User: The binder covers the N-terminal strand of a Pseudoalteromonas signal peptidase I, along with a neighbouring patch of loops and a short helix.

Target sequence: MKFRIILLIFSITLFTTSCDAASGGKLEALTENMLPAIPVGSKVVIDSKAYTEGEISRGDIVLLSPSHNKSSFIITRIVGLPGETIEIKGESVFINGEELVENYAYYNNSRNAVVNDVMPTRIQPEMYYVLGDNRYNSFDSRRFGAVSKTDINGKVVKIEK

Starting binder, a 94-residue minibinder: NEVDVINEAPELFKSEEDLKEFVDLVVELIEEAYALGKRSGLIEFIFNGKIYYLAFKFVGETDALAVVFTELPSKEMIENNINYLRRYMELLDQ

Co-folded model of the target and the binder:
Amino acid sequence: MKFRIILLIFSITLFTTSCDAASGGKLEALTENMLPAIPVGSKVVIDSKAYTEGEISRGDIVLLSPSHNKSSFIITRIVGLPGETIEIKGESVFINGEELVENYAYYNNSRNAVVNDVMPTRIQPEMYYVLGDNRYNSFDSRRFGAVSKTDINGKVVKIEK
Amino acid sequence: NEVDVINEAPELFKSEEDLKEFVDLVVELIEEAYALGKRSGLIEFIFNGKIYYLAFKFVGETDALAVVFTELPSKEMIENNINYLRRYMELLDQ
Repeated sequence: MKFRIILLIFSITLFTTSCDAASGGKLEALTENMLPAIPVGSKVVIDSKAYTEGEISRGDIVLLSPSHNKSSFIITRIVGLPGETIEIKGESVFINGEELVENYAYYNNSRNAVVNDVMPTRIQPEMYYVLGDNRYNSFDSRRFGAVSKTDINGKVVKIEK
Repeated sequence: NEVDVINEAPELFKSEEDLKEFVDLVVELIEEAYALGKRSGLIEFIFNGKIYYLAFKFVGETDALAVVFTELPSKEMIENNINYLRRYMELLDQ
């Protein structure tokens, strides 16, 4: 019997970073995942101590660093909070059954875009669900699931386009 | 077999021949699982001294969605990436 096989080779630790170090202690955005808020080439300022005593809030733009590759960083947005149920149907995000109004979300179609609907998913304690603003061109929790608070290295506090 | 490879970790392989050998092994694992009556599952395997995790799910009689992870995946990671591939397959068929 012959099969059609669609094979994905996946490693979160080997994914290309969405930002890199820039002069002046800033990071530079390398990918389109946060369009239109953060264009490629923008400089961003991270407050690495924002969450030492403060809580992570819905809508925060954060620096995510996978534990297995400390030189790989992803700038992305907090959309789902611990204990919430998130569902994604098409271009609509639902939190605890209510549609979330997302002024930052960007759905400019790409011929190569793949969008996963997300069945209602309970976000575990101390876990966060992240989505890039450029919904058709973002590697985020729709692929790798919710992330631990310990993988969130700080809050983006300034964007210099 | 018809194999469509989405390689999101090209750094794992030093050459196209290396990748081809890897893919051939993954295809063999899927064929063996099918022969044993498995239509979905998670298989741990070794390639060039490194441990990998193959999640697979057959769709109908002849289509397989497969994801290889470099670390032990959670159930959520398996489901999300299998669903990603299902959507990808649907786009190819349009």

How do they fit together?

Expert: All structures and binding effects here are computed predictions, not measurements. Binder strands 1 and 4 flank the target strand, hydrogen bonding to its backbone from F3 to F10. Binder helix 1 covers the target's F3, I5 and L7. On the other face, helix 2 covers the target's I6, L8 and F10 and reaches its more polar patch around N116 and R143. The starting design is the current lead for now.

User: The first round tries V3Y/N81Y. What happens?

Expert: The variant is a poorer predicted binder, and the model cannot place it reliably. In the lead, V3 rests against target I5, while N81 sits by target L8 and F10 and hydrogen bonds to R143. Tyrosine may be too bulky at either position.

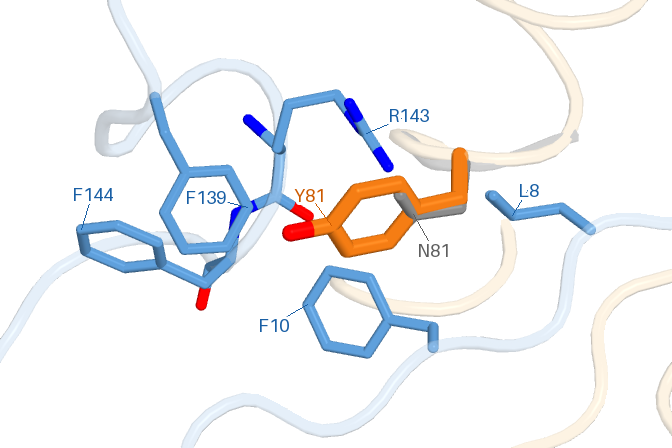
N81Y laid onto the earlier pose near target L8, F10 and R143, with the old side chain gray, the new one orange and target residues blue. Only one of the repeated predictions is pictured each time, with dashes for its possible hydrogen bonds; the text follows the consensus of the predictions, so the two can differ.

User: What about F22Y/N80D?

Expert: By the model, it is less likely to bind, and its pose is uncertain. The lead's F22 touches target I9, and N80 hydrogen bonds to the backbone of target S141. Aspartate's side chain cannot donate a hydrogen bond, and tyrosine brings a hydroxyl to a greasy contact, so either could matter.

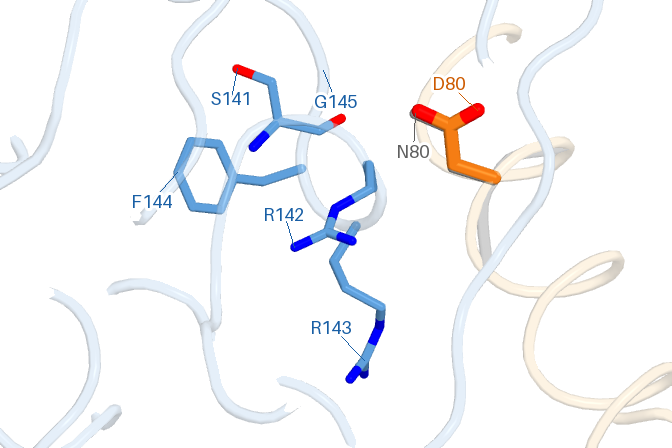
N80D laid onto the earlier pose beside target S141, R142 and R143.

User: And F22Y again, as N1F/F22Y?

Expert: Predicted binding is about unchanged, so the lead stays. Binder F1 trades a hydrogen bond to target F3's backbone for nonpolar contact with target F3 and I5. Y22 still meets target I9. Its tolerance here suggests that N80D was the trouble in the previous round.

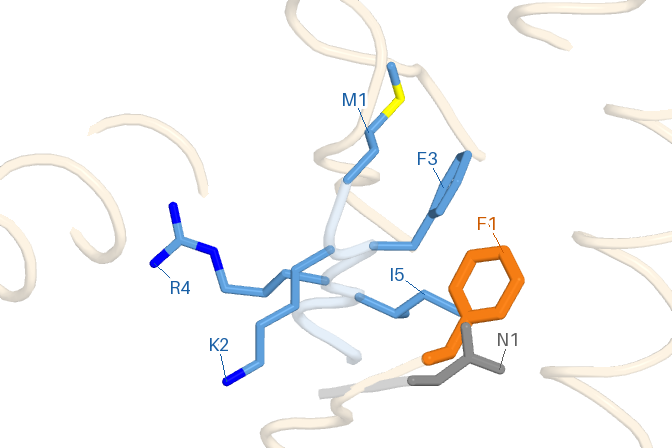
N1F beside target F3 and I5.

User: How does N81I/Y84S fare?

Expert: This is a poorer predicted binder, with no dependable pose. Isoleucine cannot reproduce N81's hydrogen bonds to target R143, and serine is probably too small to cover target V114, N116 and R143 as Y84 does. The two effects cannot be separated.

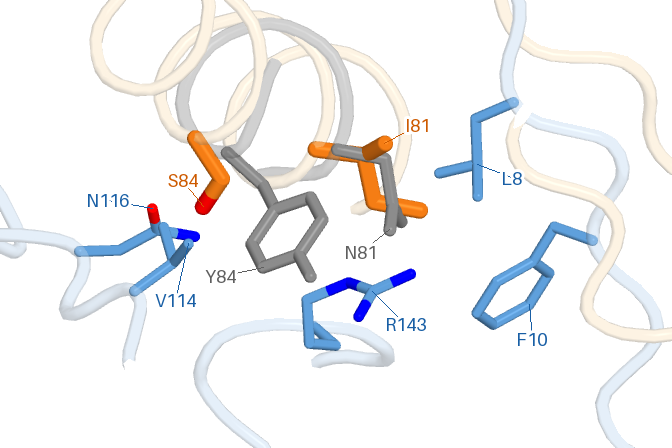
N81I/Y84S laid onto the earlier pose near target L8, V114, N116 and R143.

User: Next comes E8I/Y88F.

Expert: The model rates it less likely to bind and finds no convincing arrangement. The lead's E8, just past strand 1, forms a salt bridge with target R143, which isoleucine cannot do. Y88F keeps the ring that lies against target I6, so the lost charge seems the likelier cause.

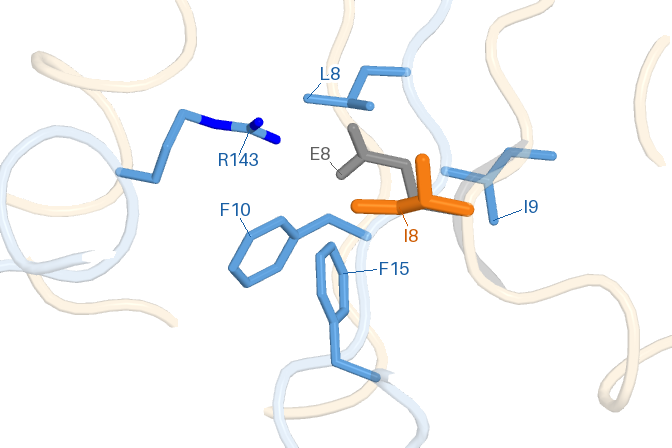
E8I laid onto the earlier pose near target L8, I9 and R143.

User: What does E8L/E71K do?

Expert: It gives a poorer predicted binder whose placement is unresolved. Leucine also lacks the charge to pair with target R143. However, E71K reverses a loop charge next to target H68, and that could contribute.

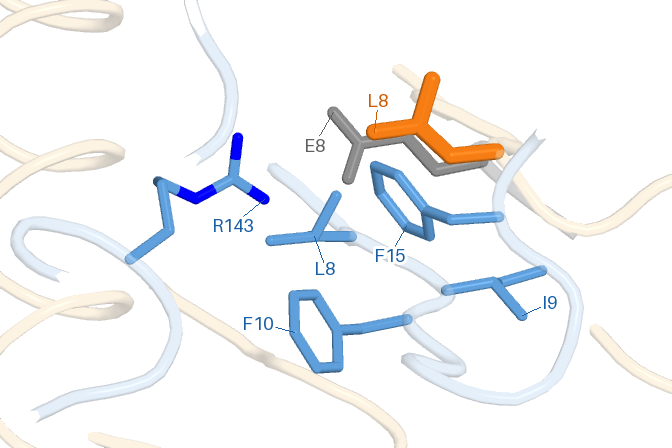
E8L laid onto the earlier pose near target L8, I9 and R143.

User: And E8Y/F13V?

Expert: This variant is less likely to bind, by the model, and has no trustworthy pose. Valine shrinks a binder side chain that meets target I9, and tyrosine removes the acid at position 8. Each E8 replacement has had a companion mutation, but together they suggest that the salt bridge matters.

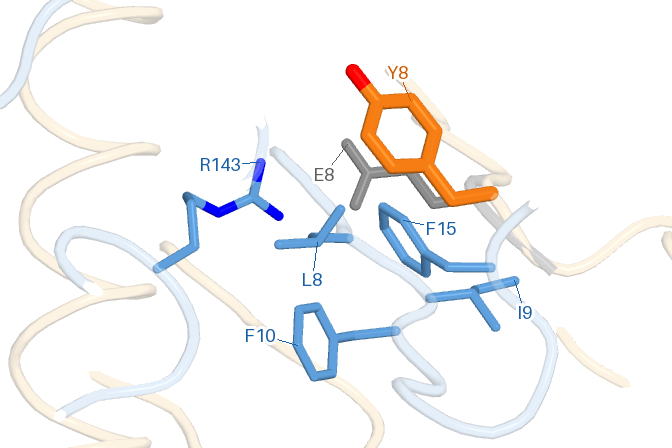
E8Y laid onto the earlier pose near target L8, I9 and R143.

User: How about D63Q/L91M?

Expert: It is a comparable predicted binder, and neither mutation is kept. Q63, on strand 4, stays against target R4 but loses the salt bridge. M91, late in helix 2, keeps leucine's contact with target V114 and also reaches N112. These changes may offset each other, or both may be minor.

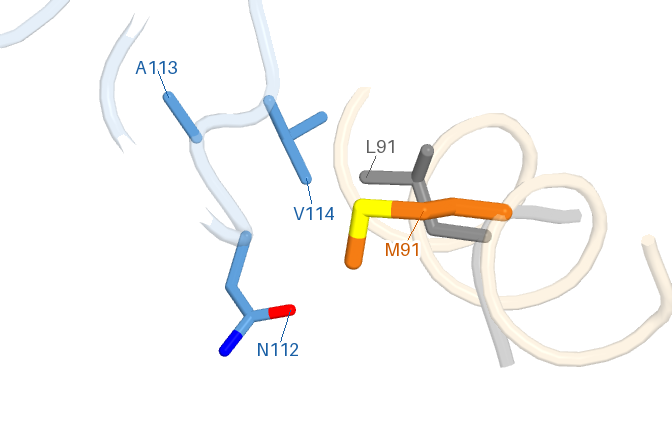
L91M beside target N112, A113 and V114.

User: What comes of L12M/D63S?

Expert: The model finds it about as likely to bind, so the lead holds. Binder M12 turns a glancing contact with target I9 into a fuller one, while S63 only grazes target R4. D63's salt bridge appears dispensable, perhaps because binder D93 also pairs with that arginine.

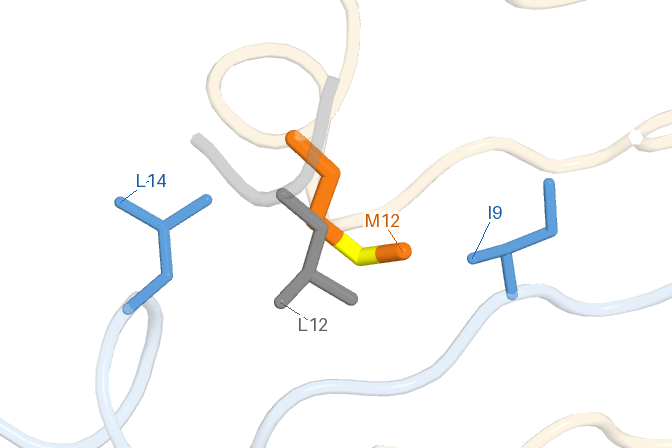
L12M beside target I9 and L14.

User: Now N1S/L91K?

Expert: That is a better predicted binder, and it becomes the current lead. S1 keeps the hydrogen bond to target F3's backbone and now also rests against that residue. K91 preserves the contact with target V114 and adds hydrogen bonds to N112's side chain and backbone. Lysine's greasy stem and polar tip plausibly suit this loop, though S1 may share the credit.

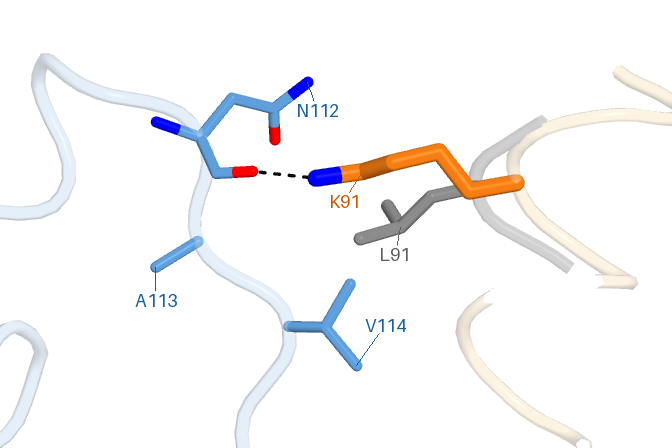
L91K beside target N112, A113 and V114.

User: On that lead, what about L65K/D93F?

Expert: It is far less likely to bind, by the model. K65 still touches target I6, but puts a charge against a hydrophobic side chain. F93 lies against target R4 without aspartate's salt bridge, and backbone hydrogen bonding between helix 2 and target N116 disappears. A poorly solvated lysine and the lost charge pair are both plausible causes.

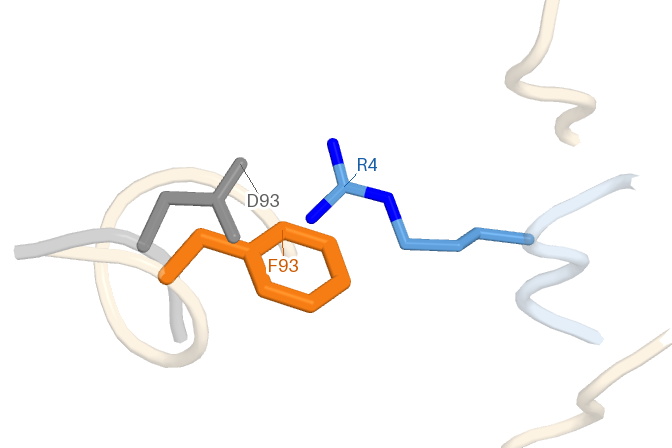
D93F beside target R4.

User: And L65A/N80L?

Expert: The result is a much poorer predicted binder that the model cannot position with confidence. Alanine probably leaves a gap where L65 meets target I6. Leucine removes N80's polar amide from beside target R142 and R143. Either could be responsible.

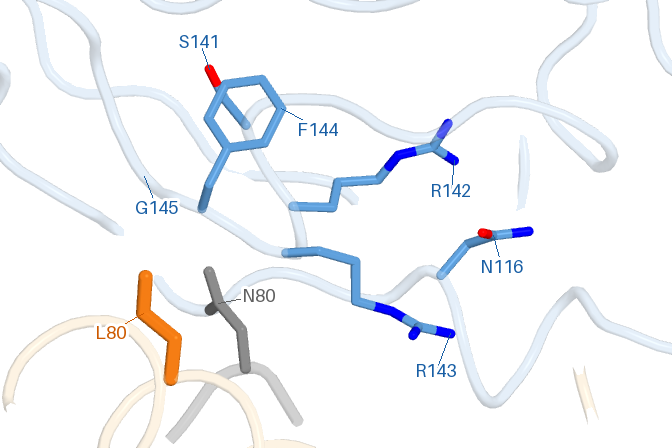
N80L near target N116, R142 and R143.

User: What happens with I6V/F58Y?

Expert: By the model it is more likely to bind, so both mutations enter the current lead. Binder V6 keeps isoleucine's backbone hydrogen bonds to target L7 and I9 and its contact with L8. Y58, on strand 3, meets target F3 just as phenylalanine does. Nearby contacts come and go, but they do not clearly explain the gain.

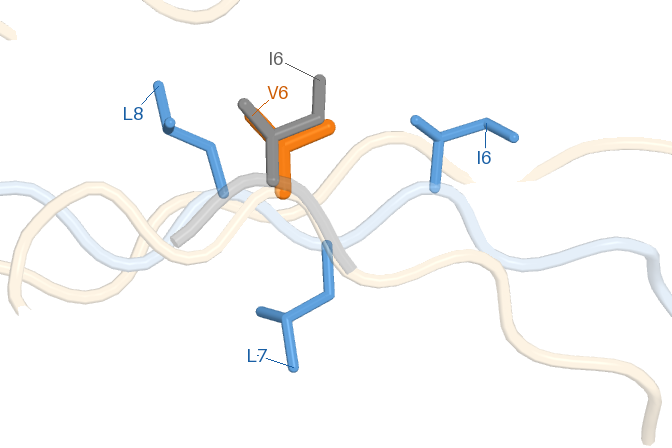
Binder I6V beside target I6, L7 and L8.

User: How does L19Y/Y34R, both in helix 1, compare?

Expert: It is neither a better nor a poorer predicted binder, and is not carried forward. Position 19 only brushes target I9 with either side chain. R34 keeps tyrosine's contact with target F3 but loses the one with M1, suggesting that this edge of the interface is forgiving.

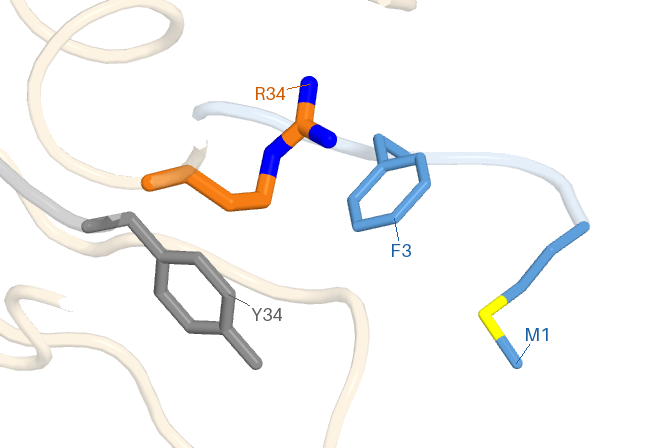
Y34R beside target M1 and F3.

User: What about E8I/T62V/A64I/T70Q?

Expert: The model makes this far less likely to bind and settles on no reliable pose. E8's salt bridge to target R143 is again impossible. The lead's T62 and A64 pair with the target backbone at R4 and I6, where a bulkier isoleucine at 64 might crowd the strands, and T70 touches target S11. No single mutation can be blamed.

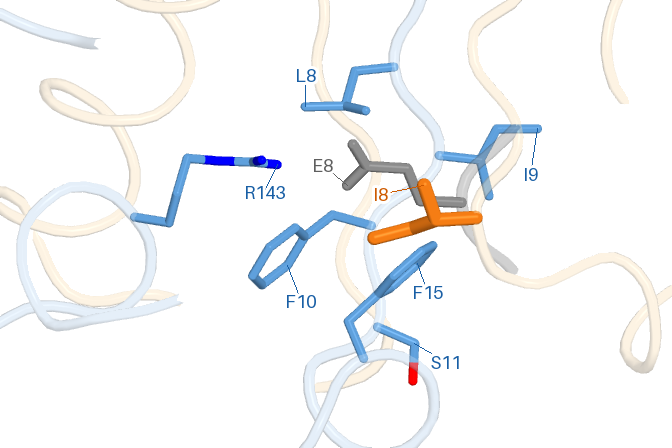
E8I laid onto the earlier pose near target L8, I9, F15 and R143.

User: And E2W/S40E/N48K/N83E?

Expert: This is a better predicted binder and takes over as the current lead. W2 retains the backbone pairing with target F3 and I5 and adds contact with R4, an indole ring being a good partner for arginine. E83 meets target N116 more fully than asparagine does, and K91 gains a hydrogen bond to target A113's backbone. Binder positions 40 and 48 make no lasting target contact. The gain belongs to the set.

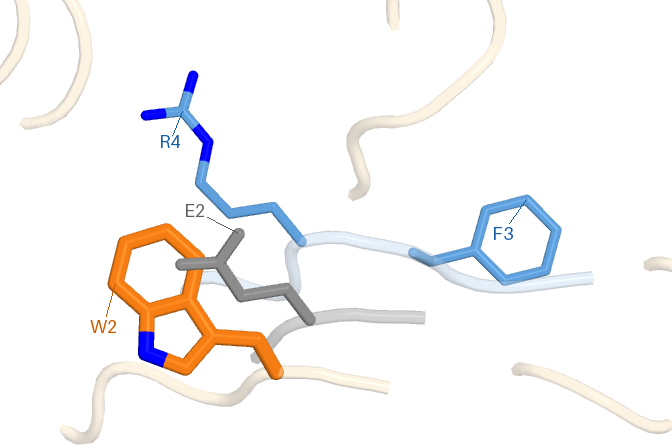
E2W beside target F3 and R4.

User: What does Y58W/E71D do?

Expert: It makes a poorer predicted binder. W58 still meets target F3, while the shorter D71 touches target I12 in place of H68. Binder W2 also loses its contact with target R4. The larger ring may disturb that end of the interface, though the loop change could matter too.

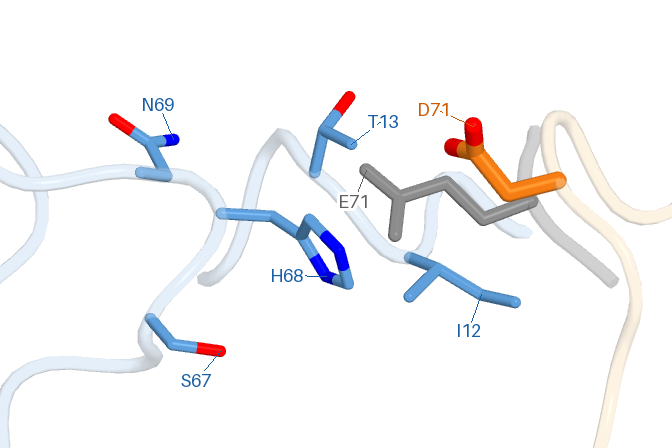
E71D near target I12 and H68.

User: And A9R/L85Y?

Expert: This variant is much less likely to bind, by the model, and its pose shifts. Binder R9 presses against target I9 and S11, which alanine only skims. Y85 keeps leucine's contact with target L8 but loses I6. The E8 salt bridge to target R143 breaks, and binder E28 pairs with that arginine instead. The added bulk probably does not fit the original arrangement.

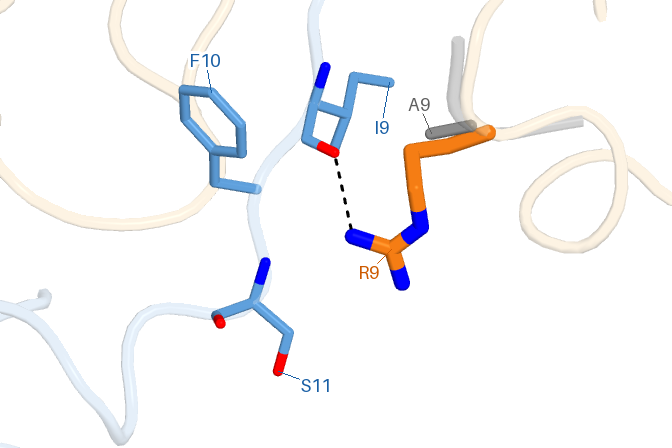
A9R near target I9, F10 and S11, with the old binder laid onto the new pose.

User: Which design comes out best, and what does this target want?

Expert: The best carries N1S/E2W/I6V/S40E/N48K/F58Y/N83E/L91K. It is a far better predicted binder than the start, with a confidently modelled interface.

Final sequence: SWVDVVNEAPELFKSEEDLKEFVDLVVELIEEAYALGKREGLIEFIFKGKIYYLAFKYVGETDALAVVFTELPSKEMIENNIEYLRRYMEKLDQ

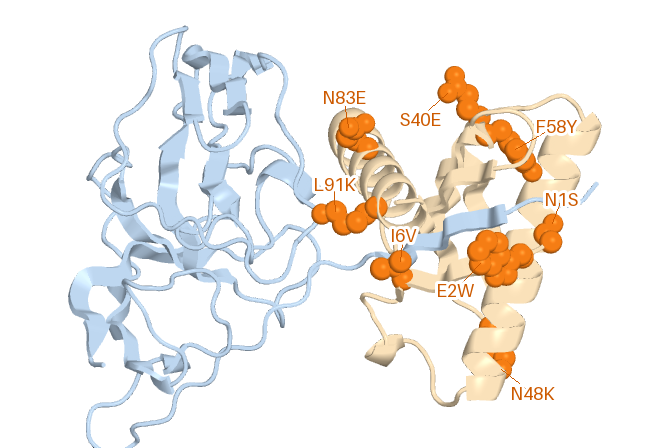
The final complex, with the target pale blue, the binder pale orange and side chains that differ from the start as orange spheres.

The predictions favor clasping the target strand between binder strands 1 and 4, with hydrophobic side chains on both faces. Binder V23, V26, V27 and I30 cover target L7 and I5, while L65 and L85 meet target I6.

At the polar patch, they favor an acid at binder position 8 for target R143, asparagines at 80 and 81, tyrosine at 84 and lysine at 91 for the N112 loop. Target R4 is well served by binder W2 and D93. Binder positions 1, 22, 34 and 63 appear more flexible.

Since every round combines mutations, these preferences are inferences. The modelled results argue against removing the E8 charge, replacing N80 or N81, charging or shrinking L65, and adding bulk at binder positions 9, 64 or 85 beside the target strand.